# Nanobody substitutions against a CheW-like protein

The target is a bacterial CheW-like domain-containing protein. The binding site lies mostly on its β-strands, where nonpolar side chains sit beside backbone groups available for hydrogen bonding.

Target sequence: MDAAKTFDVLLFTSGDYLWGVDVHFINSVKWGVGSSEFIPLKNQTVKSILGVPSRFGLKLGEAIIPVVPFVGNNDPFGYDSFQGAVIFFREVPEPFGLLADQINGTESLMIREQIRPVPLHLKRVFSGKNIWAIAEAEGGLAYLFEPVYEPEKNKSHADHKKLPE

Starting nanobody: QVQLVESGGGLVQAGGSLRLSCAASGFSIRHYFVHWYRQAPGKEREWVAAIEVFLGSTHYADSVKGRFTISRDNAKNTVYLQMNSLKPEDTAVYYCNVNRYSGGDSTISYWGQGTQVTVSA

Modelled complex:
Amino acid sequence: MDAAKTFDVLLFTSGDYLWGVDVHFINSVKWGVGSSEFIPLKNQTVKSILGVPSRFGLKLGEAIIPVVPFVGNNDPFGYDSFQGAVIFFREVPEPFGLLADQINGTESLMIREQIRPVPLHLKRVFSGKNIWAIAEAEGGLAYLFEPVYEPEKNKSHADHKKLPE
Amino acid sequence: QVQLVESGGGLVQAGGSLRLSCAASGFSIRHYFVHWYRQAPGKEREWVAAIEVFLGSTHYADSVKGRFTISRDNAKNTVYLQMNSLKPEDTAVYYCNVNRYSGGDSTISYWGQGTQVTVSA
């Protein structure tokens, strides 16, 4: 281990971009996932960093875990077309899986040498992705995000956690 | 220098077991996917199993699920393939591959020389 502060990230590809997330948040990864493995969910809005309702889940052990797209596209849950990977998160309010095109391994990032602040315009472009930095990773520039649940996102009126203002 | 060395192959009767090892030197495998492939005479190379070494997540080909188990020992920089209930159809040269990507080949890919597994009827 070097003398500088580091942290380990999982790298993955989604929507022609390289992304990274602290391995601390990750429960497990699954790859080689095709659309035939998706299980329809009944009319449920799953809280996620994306605010996107999940219409499908995947089995993880005994549980069916909602999955959501990361980089938006026209039909990320098309039964005939998805082939990729899923990142299952822990240390989040509700378990969920994030769809990825490919898992690109892990890397120990040296904070002072490899991590840069996010330019303001990129924060606006990716505002729903909760990015906090960019990194000079082995495969190129990676956008680092946290898979935390966005507070103050739209919730059903039956859930008033937002209202204790 | 980077090296991958497979070991543990041999001749075994059907129904028997073998444990293959893939030992890496010159780099740490902890940030990589480690795959096992096999190639029988006259056939194309076939993917068998993989592990994402950091998290320990595993994936298996349907033909080996329930019979083969991939694992790692980070202290020894080594990945194992425990093969149980072996069948003659498992006869092949088994190759270890270290790769950054879940989906297969990347620009950074290392291969071992292979170890022969022969399962007699």
């Amino acid at each position: 281990m070097d003398a500088a502060k580091t942290f380990d990230v999982l790298l993955f590809t989604s929507g022609d971009y390289l992304w990274g997330v602290d391995v601390h948040f990750i429960n497990s990864v699954k790859w080689g996932v095709g659309s035939s493995e998706f299980i329809p969910l009944k009319n449920q809005t799953v809280k996620s960093i994306l605010g996107v309702p999940s219409r499908f889940g995947l089995k993880l052990g005994e549980a069916i875990i909602p999955v959501v797209p990361f980089v938006g596209n026209n039909d990320p849950f098309g039964y005939d077309s998805f082939q990729g990977a899923v990142i299952f998160f822990r240390e989040v309010p509700e378990p969920f899986g994030l769809l990825a095109d490919q898992i690109n391994g892990t890397e120990s990032l040296m904070i002072r040498e490899q991590i840069r602040p996010v330019p303001l315009h990129l924060k606006r472009v990716f505002s729903g992705k909760n990015i906090w930095a960019i990194a000079e990773a082995e495969g190129g520039l990676a956008y680092l995000f946290e898979p935390v649940y966005e507070p103050e996102k739209n919730k059903s009126h039956a859930d008033h956690k937002k209202l204790p203002e | 220098q980077v090296q991958l060395v497979e070991s543990g192959g041999g001749l075994v009767q059907a129904g028997g077991s073998l444990r293959l090892s893939c030992a890496a030197s010159g780099f740490s495998i902890r940030h990589y996917f480690v795959h096992w492939y096999r190639q029988a005479p006259g056939k194309e190379r076939e993917w068998v199993a993989a592990i994402e070494v950091f998290l320990g997540s595993t994936h298996y080909a349907d033909s080996v699920k329930g019979r083969f188990t991939i694992s790692r020992d980070n202290a020894k920089n080594t990945v194992y393939l425990q093969m149980n209930s072996l069948k003659p159809e498992d006869t092949a040269v088994y190759y270890c591959n270290v790769n950054r990507y879940s989906g297969g080949d990347s620009t950074i890919s290392y291969w071992g020389q292979g170890t022969q597994v022969t399962v007699s009827a």

The structures and binding outcomes here come from a prediction model, not from measurement. Numbering is sequential along each chain rather than by an antibody scheme. Each candidate makes substitutions in the incumbent, the best nanobody so far, and is compared with it.

## F33->R, F54->M and S57->V

What happens with F33->R in CDR1 and F54->M and S57->V in CDR2?

A large loss is predicted. In the incumbent, F33 rests against target W31 and I103, F54 meets target D8, V23 and T106, and S57 hydrogen-bonds to the backbone of target V29. The candidate cannot be placed reliably, perhaps because arginine brings charge into a nonpolar contact.

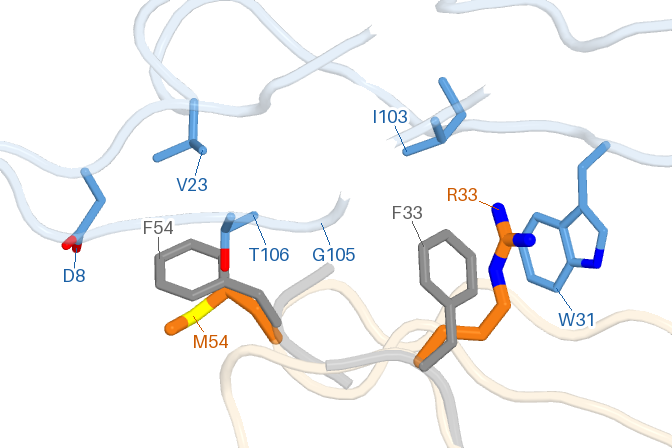
F33->R and F54->M are overlaid on the incumbent's pose near target V23, W31 and I103, with old side chains gray, new ones orange and target residues blue. Throughout, dashed lines are the polar contacts of just the one model drawn; some don't hold up in repeat predictions, and the text doesn't count them.

## E52->L, S102->L and G103->R

How does E52->L in CDR2 fare alongside S102->L and G103->R in CDR3?

The set is predicted to be harmless but no improvement, so the incumbent stays. Binder L102 keeps serine's backbone pairing with target I103, and binder R103 hydrogen-bonds to the backbones of target Q83 and D101. However, binder position 52 stops packing against target V29 and W31, and binder S57 loses its hydrogen bond. These effects may cancel.

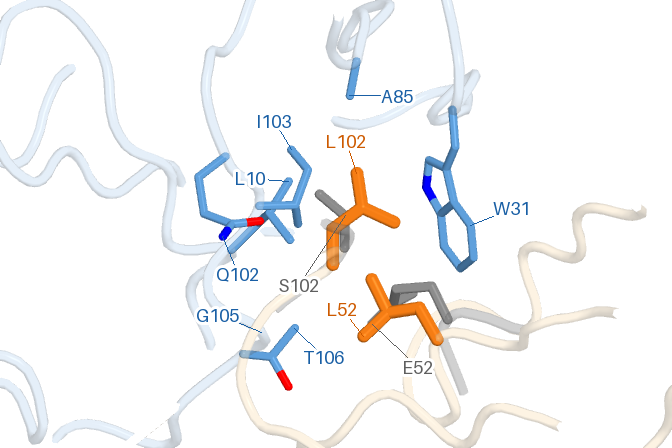
S102->L and E52->L appear with target L10, W31 and I103.

## I51->V, F54->I and Y101->P

What follows from I51->V and F54->I in CDR2, with Y101->P in CDR3?

The candidate ranks far lower, with no dependable pose. The incumbent's I51 only grazes target W31, while its Y101 lies against target Q102 and N104. Proline removes that aromatic ring and restricts the backbone, which could distort CDR3, though the other substitutions may contribute.

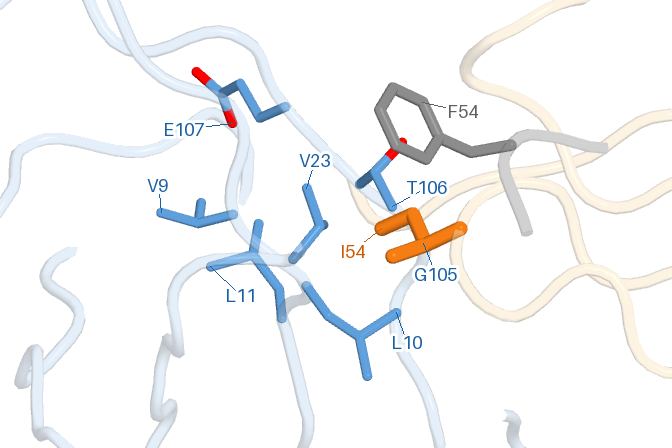
F54->I is overlaid near target L10, V23 and T106.

## E52->R and F54->K

How do two positive charges in CDR2, E52->R and F54->K, affect the design?

It is expected to be a much weaker binder, and its placement is uncertain. The original side chains touch target V23, V29 and W31. Although acidic target D8 is nearby, the cost of stripping water from these charges may be too high.

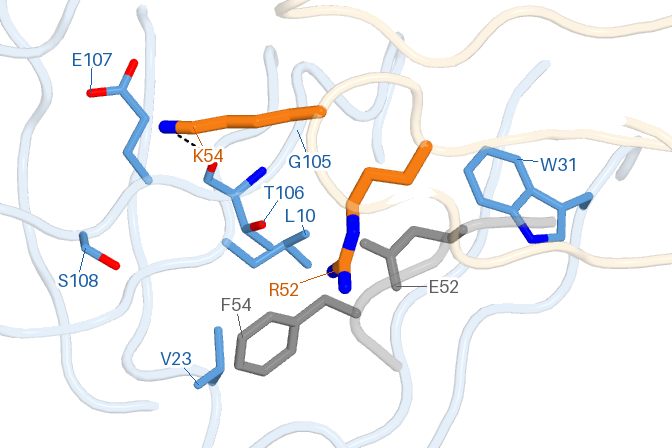
E52->R and F54->K are shown with target V23, W31 and T106.

## A50->Q and R100->L

What do A50->Q in CDR2 and R100->L in CDR3 do?

They are predicted to weaken binding greatly, leaving no trustworthy pose. Leucine cannot reproduce binder R100's salt bridge to target E138 or its side-chain hydrogen bonds to the backbones of target N104 and T106. Glutamine may also crowd target W31, where the small alanine fits.

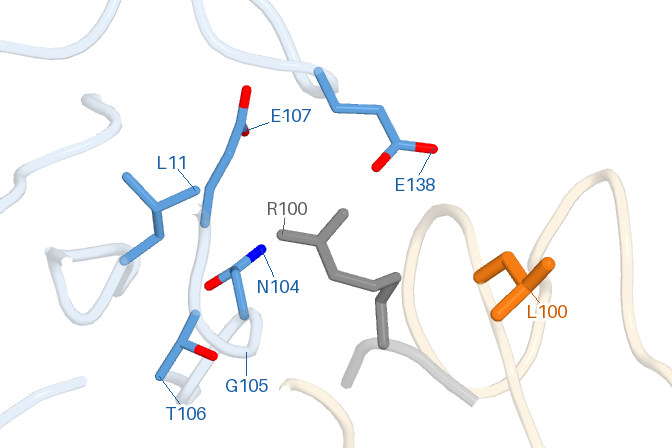
R100->L is overlaid near target N104, T106 and E138.

## F33->I, I51->K and T58->S

Where does a candidate with F33->I, I51->K and T58->S rank?

It ranks far lower, and its contacts are unresolved. Binder I51 and T58 have little or no contact with the target, so losing the F33 ring against target W31 is a plausible cause. Lysine could also disturb the nanobody's own packing.

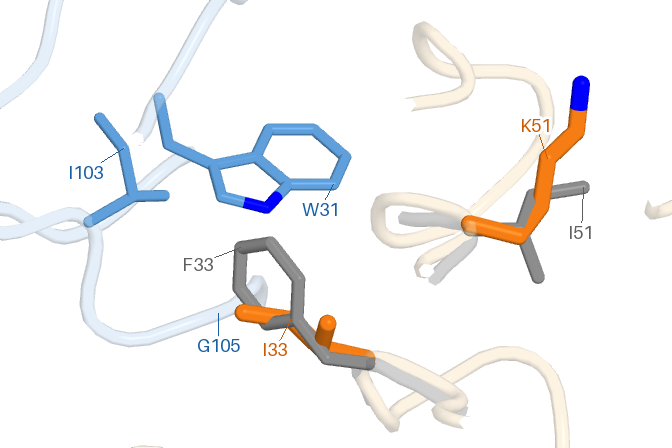
F33->I and I51->K are overlaid near target W31 and I103.

## E52->L and F54->L

What comes of two leucines in CDR2, E52->L and F54->L?

The result is a predicted gain, and both are carried forward. Binder L52 keeps contact with target W31, and binder L54 with target D8 and T106. Neighboring binder L55 trades target V29 for V23.

Removing a charge from nonpolar surroundings may help, as may a smaller side chain at 54. Neither substitution is tested alone, and the earlier candidate containing E52->L shows no gain.

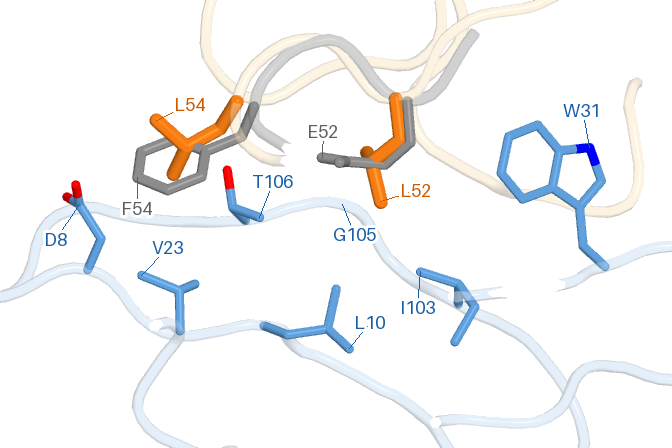
F54->L and E52->L appear with target D8, V23, W31 and T106.

## A50->E and I108->H

How does the new incumbent respond to A50->E and, in CDR3, I108->H?

The pair is predicted to be very harmful, and no reliable pose emerges. Binder I108 has no lasting target contact, whereas A50 sits against target W31. As with glutamine earlier, a longer polar side chain may fit poorly at 50.

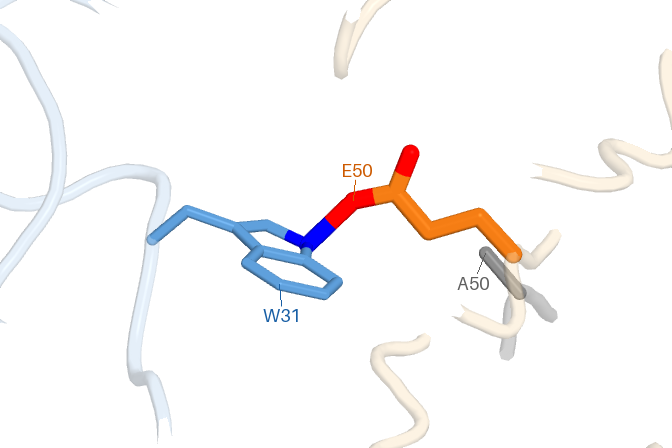
A50->E is shown beside target W31.

## Y32->A, S102->L and G103->R

What if Y32->A in CDR1 accompanies S102->L and G103->R?

This candidate is expected to be a stronger binder and becomes the incumbent. The pose shifts: binder position 102 leaves target W31 and I103 for G139. Binder R103 pairs its backbone with target G139 and lies against target G140 and L141. Binder H35 and framework W47 now meet target W31, while binder L52 moves onto target I103 and binder H59 loses a hydrogen bond.

Glycine-rich loops allow close approach, which may suit this CDR3. Yet the same CDR3 pair brings no gain earlier, with binder Y32 and F54 present, so context seems to matter. Position 32 has no steady target contact before or after, leaving its role unexplained.

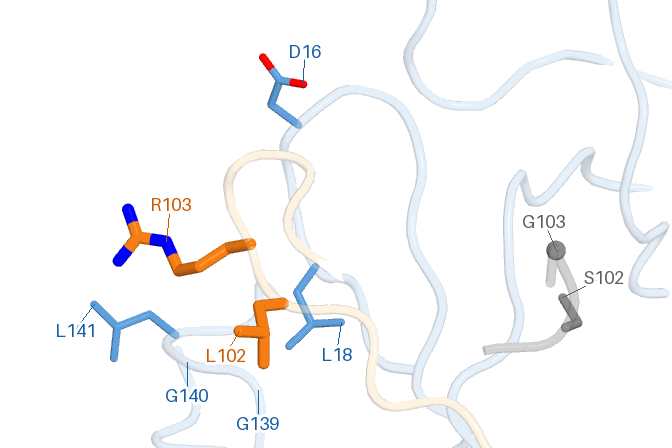
S102->L and G103->R appear near target G139, G140 and L141, with the old binder overlaid on the new pose.

## L52->D, Y101->G and R103->S

What is the effect of L52->D, Y101->G and R103->S?

The predicted loss is large, and the pose is undetermined. Aspartate puts charge where binder L52 meets target L10, I103 and G105. Glycine removes a ring spanning target Q102, I103 and N104, and serine offers less surface to target L141. Any of these could matter.

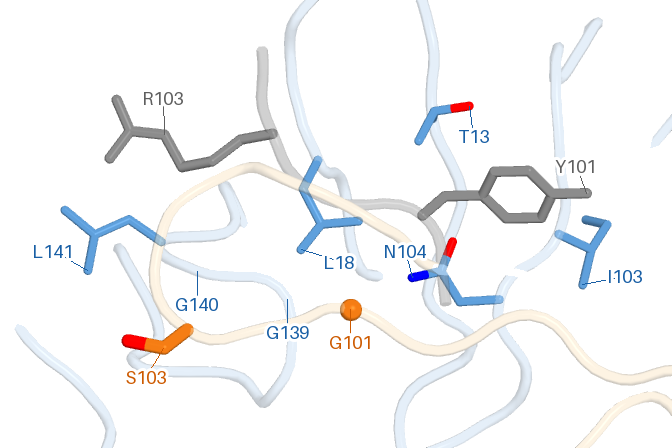
Y101->G and R103->S are overlaid near target I103, N104 and L141.

## L54->P and S57->K

How does CDR2 take L54->P and S57->K?

The candidate ranks much lower and cannot be positioned with confidence. Proline may bend the loop that holds binder L54 against target D8 and T106. Binder S57 only brushes target V29, but a long, charged lysine could be awkward there.

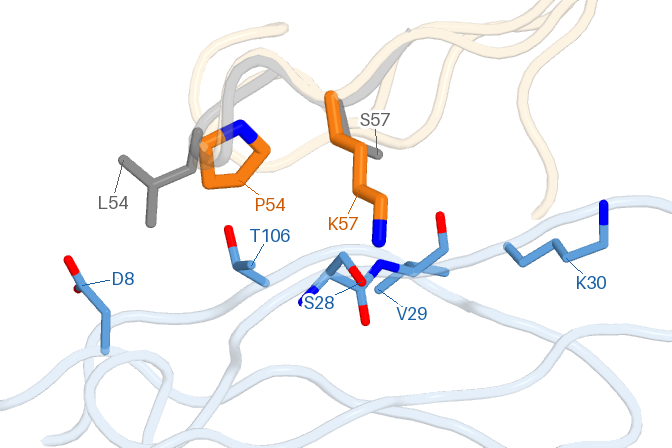
L54->P and S57->K are overlaid near target D8, V29 and T106.

## A32->Y, L52->D and L54->F

What happens when L52->D joins two reversions, A32->Y and L54->F?

Binding is predicted to weaken sharply, with no credible pose. Aspartate again replaces a leucine facing target L10 and I103, consistent with a nonpolar preference there. The reversions also undo parts of both earlier gains, so the cause cannot be isolated.

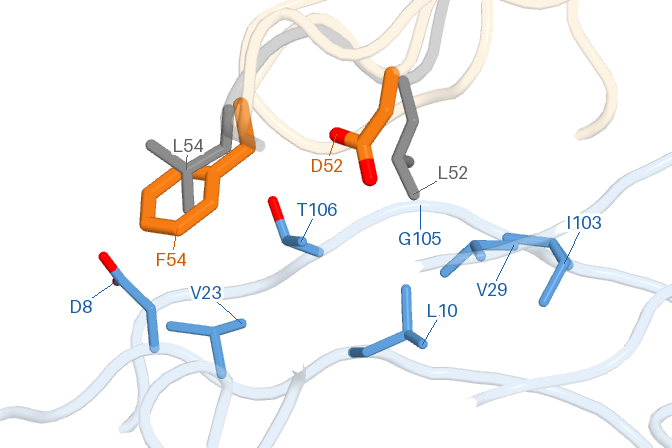
L54->F and L52->D are overlaid near target D8, L10 and I103.

## F33->N and R103->I

How do F33->N and R103->I compare with the incumbent?

They bring a large predicted loss and an uncertain placement. Asparagine is too small and polar to mimic phenylalanine against target W31 and I103. Isoleucine branches near the backbone and might hinder pairing with target G139.

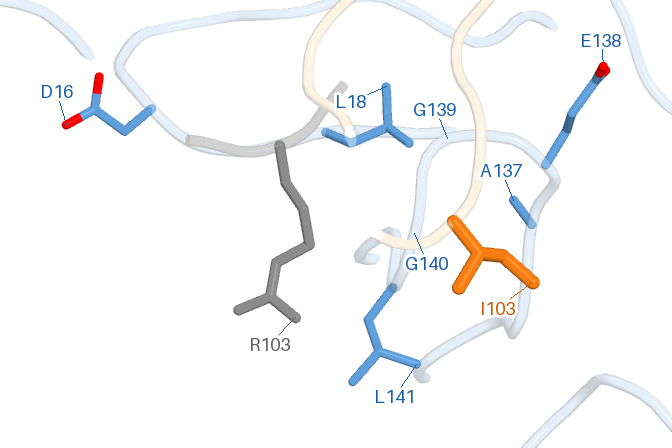
R103->I is overlaid near target G139, G140 and L141.

## F33->Y and L102->I

What about the chemically similar replacements F33->Y and L102->I?

The candidate ranks far lower. Binder Y33 retains its packing and adds a hydrogen bond to target W31, and binder Y101 gains a backbone bond to target G139. However, binder H35 loses target W31, and binder I102 only skims target E138 and G139. Looser packing may outweigh the new bonds, though the contacts hardly explain so large a drop.

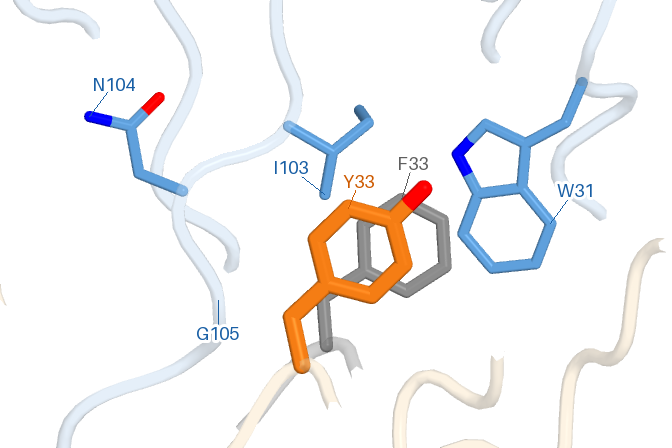
F33->Y appears with target W31 and I103.

## L52->F and L55->E

What results from L52->F and L55->E?

A much weaker binder is expected, with no settled pose. Phenylalanine may overfill the space beside target L10 and I103, while glutamate brings charge to where binder L55 touches nonpolar target V23 and I26.

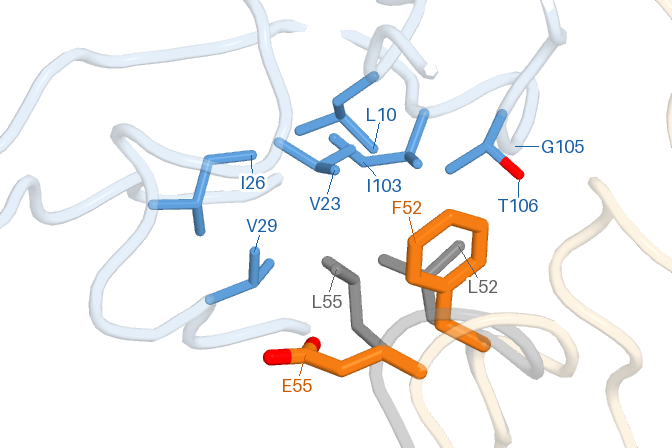
L55->E and L52->F are overlaid near target L10, V23, I26 and I103.

## The resulting design

The best design carries Y32->A, E52->L, F54->L, S102->L and G103->R. It ranks far higher than the start, and its interface is predicted with confidence.

Final sequence: QVQLVESGGGLVQAGGSLRLSCAASGFSIRHAFVHWYRQAPGKEREWVAAILVLLGSTHYADSVKGRFTISRDNAKNTVYLQMNSLKPEDTAVYYCNVNRYLRGDSTISYWGQGTQVTVSA

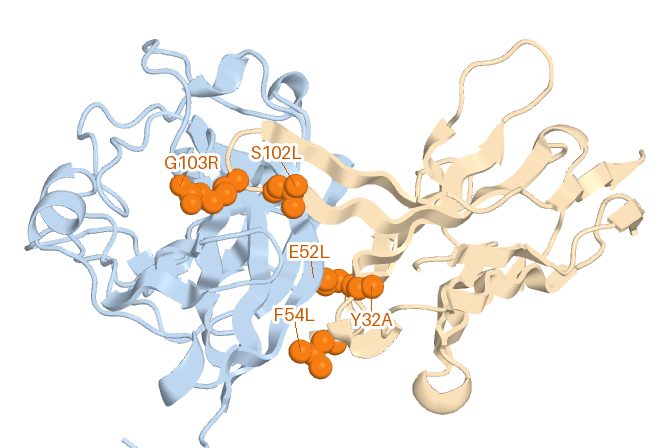
The final complex shows the target in pale blue and the binder in pale orange, with substituted side chains as orange spheres.

## What does this target want from a binder?

The predictions favor binder F33, H35, W47 and H59 around target W31, and leucines at binder 52, 54 and 55 across the neighboring, largely nonpolar surface.

They also favor keeping the polar anchors. Binder H31 pairs with the backbone of target T106, binder R100 forms a salt bridge with target E138, and binder Y101 hydrogen-bonds to target Q102. With alanine at binder 32, binder L102 and R103 reach target G139 to L141.

The predictions disfavor candidates that replace binder F33, even with tyrosine, or put long polar residues at 50, new charges at 52, 54 or 55, or proline at 54 or 101. Because every candidate combines substitutions, these position-by-position preferences remain inferences.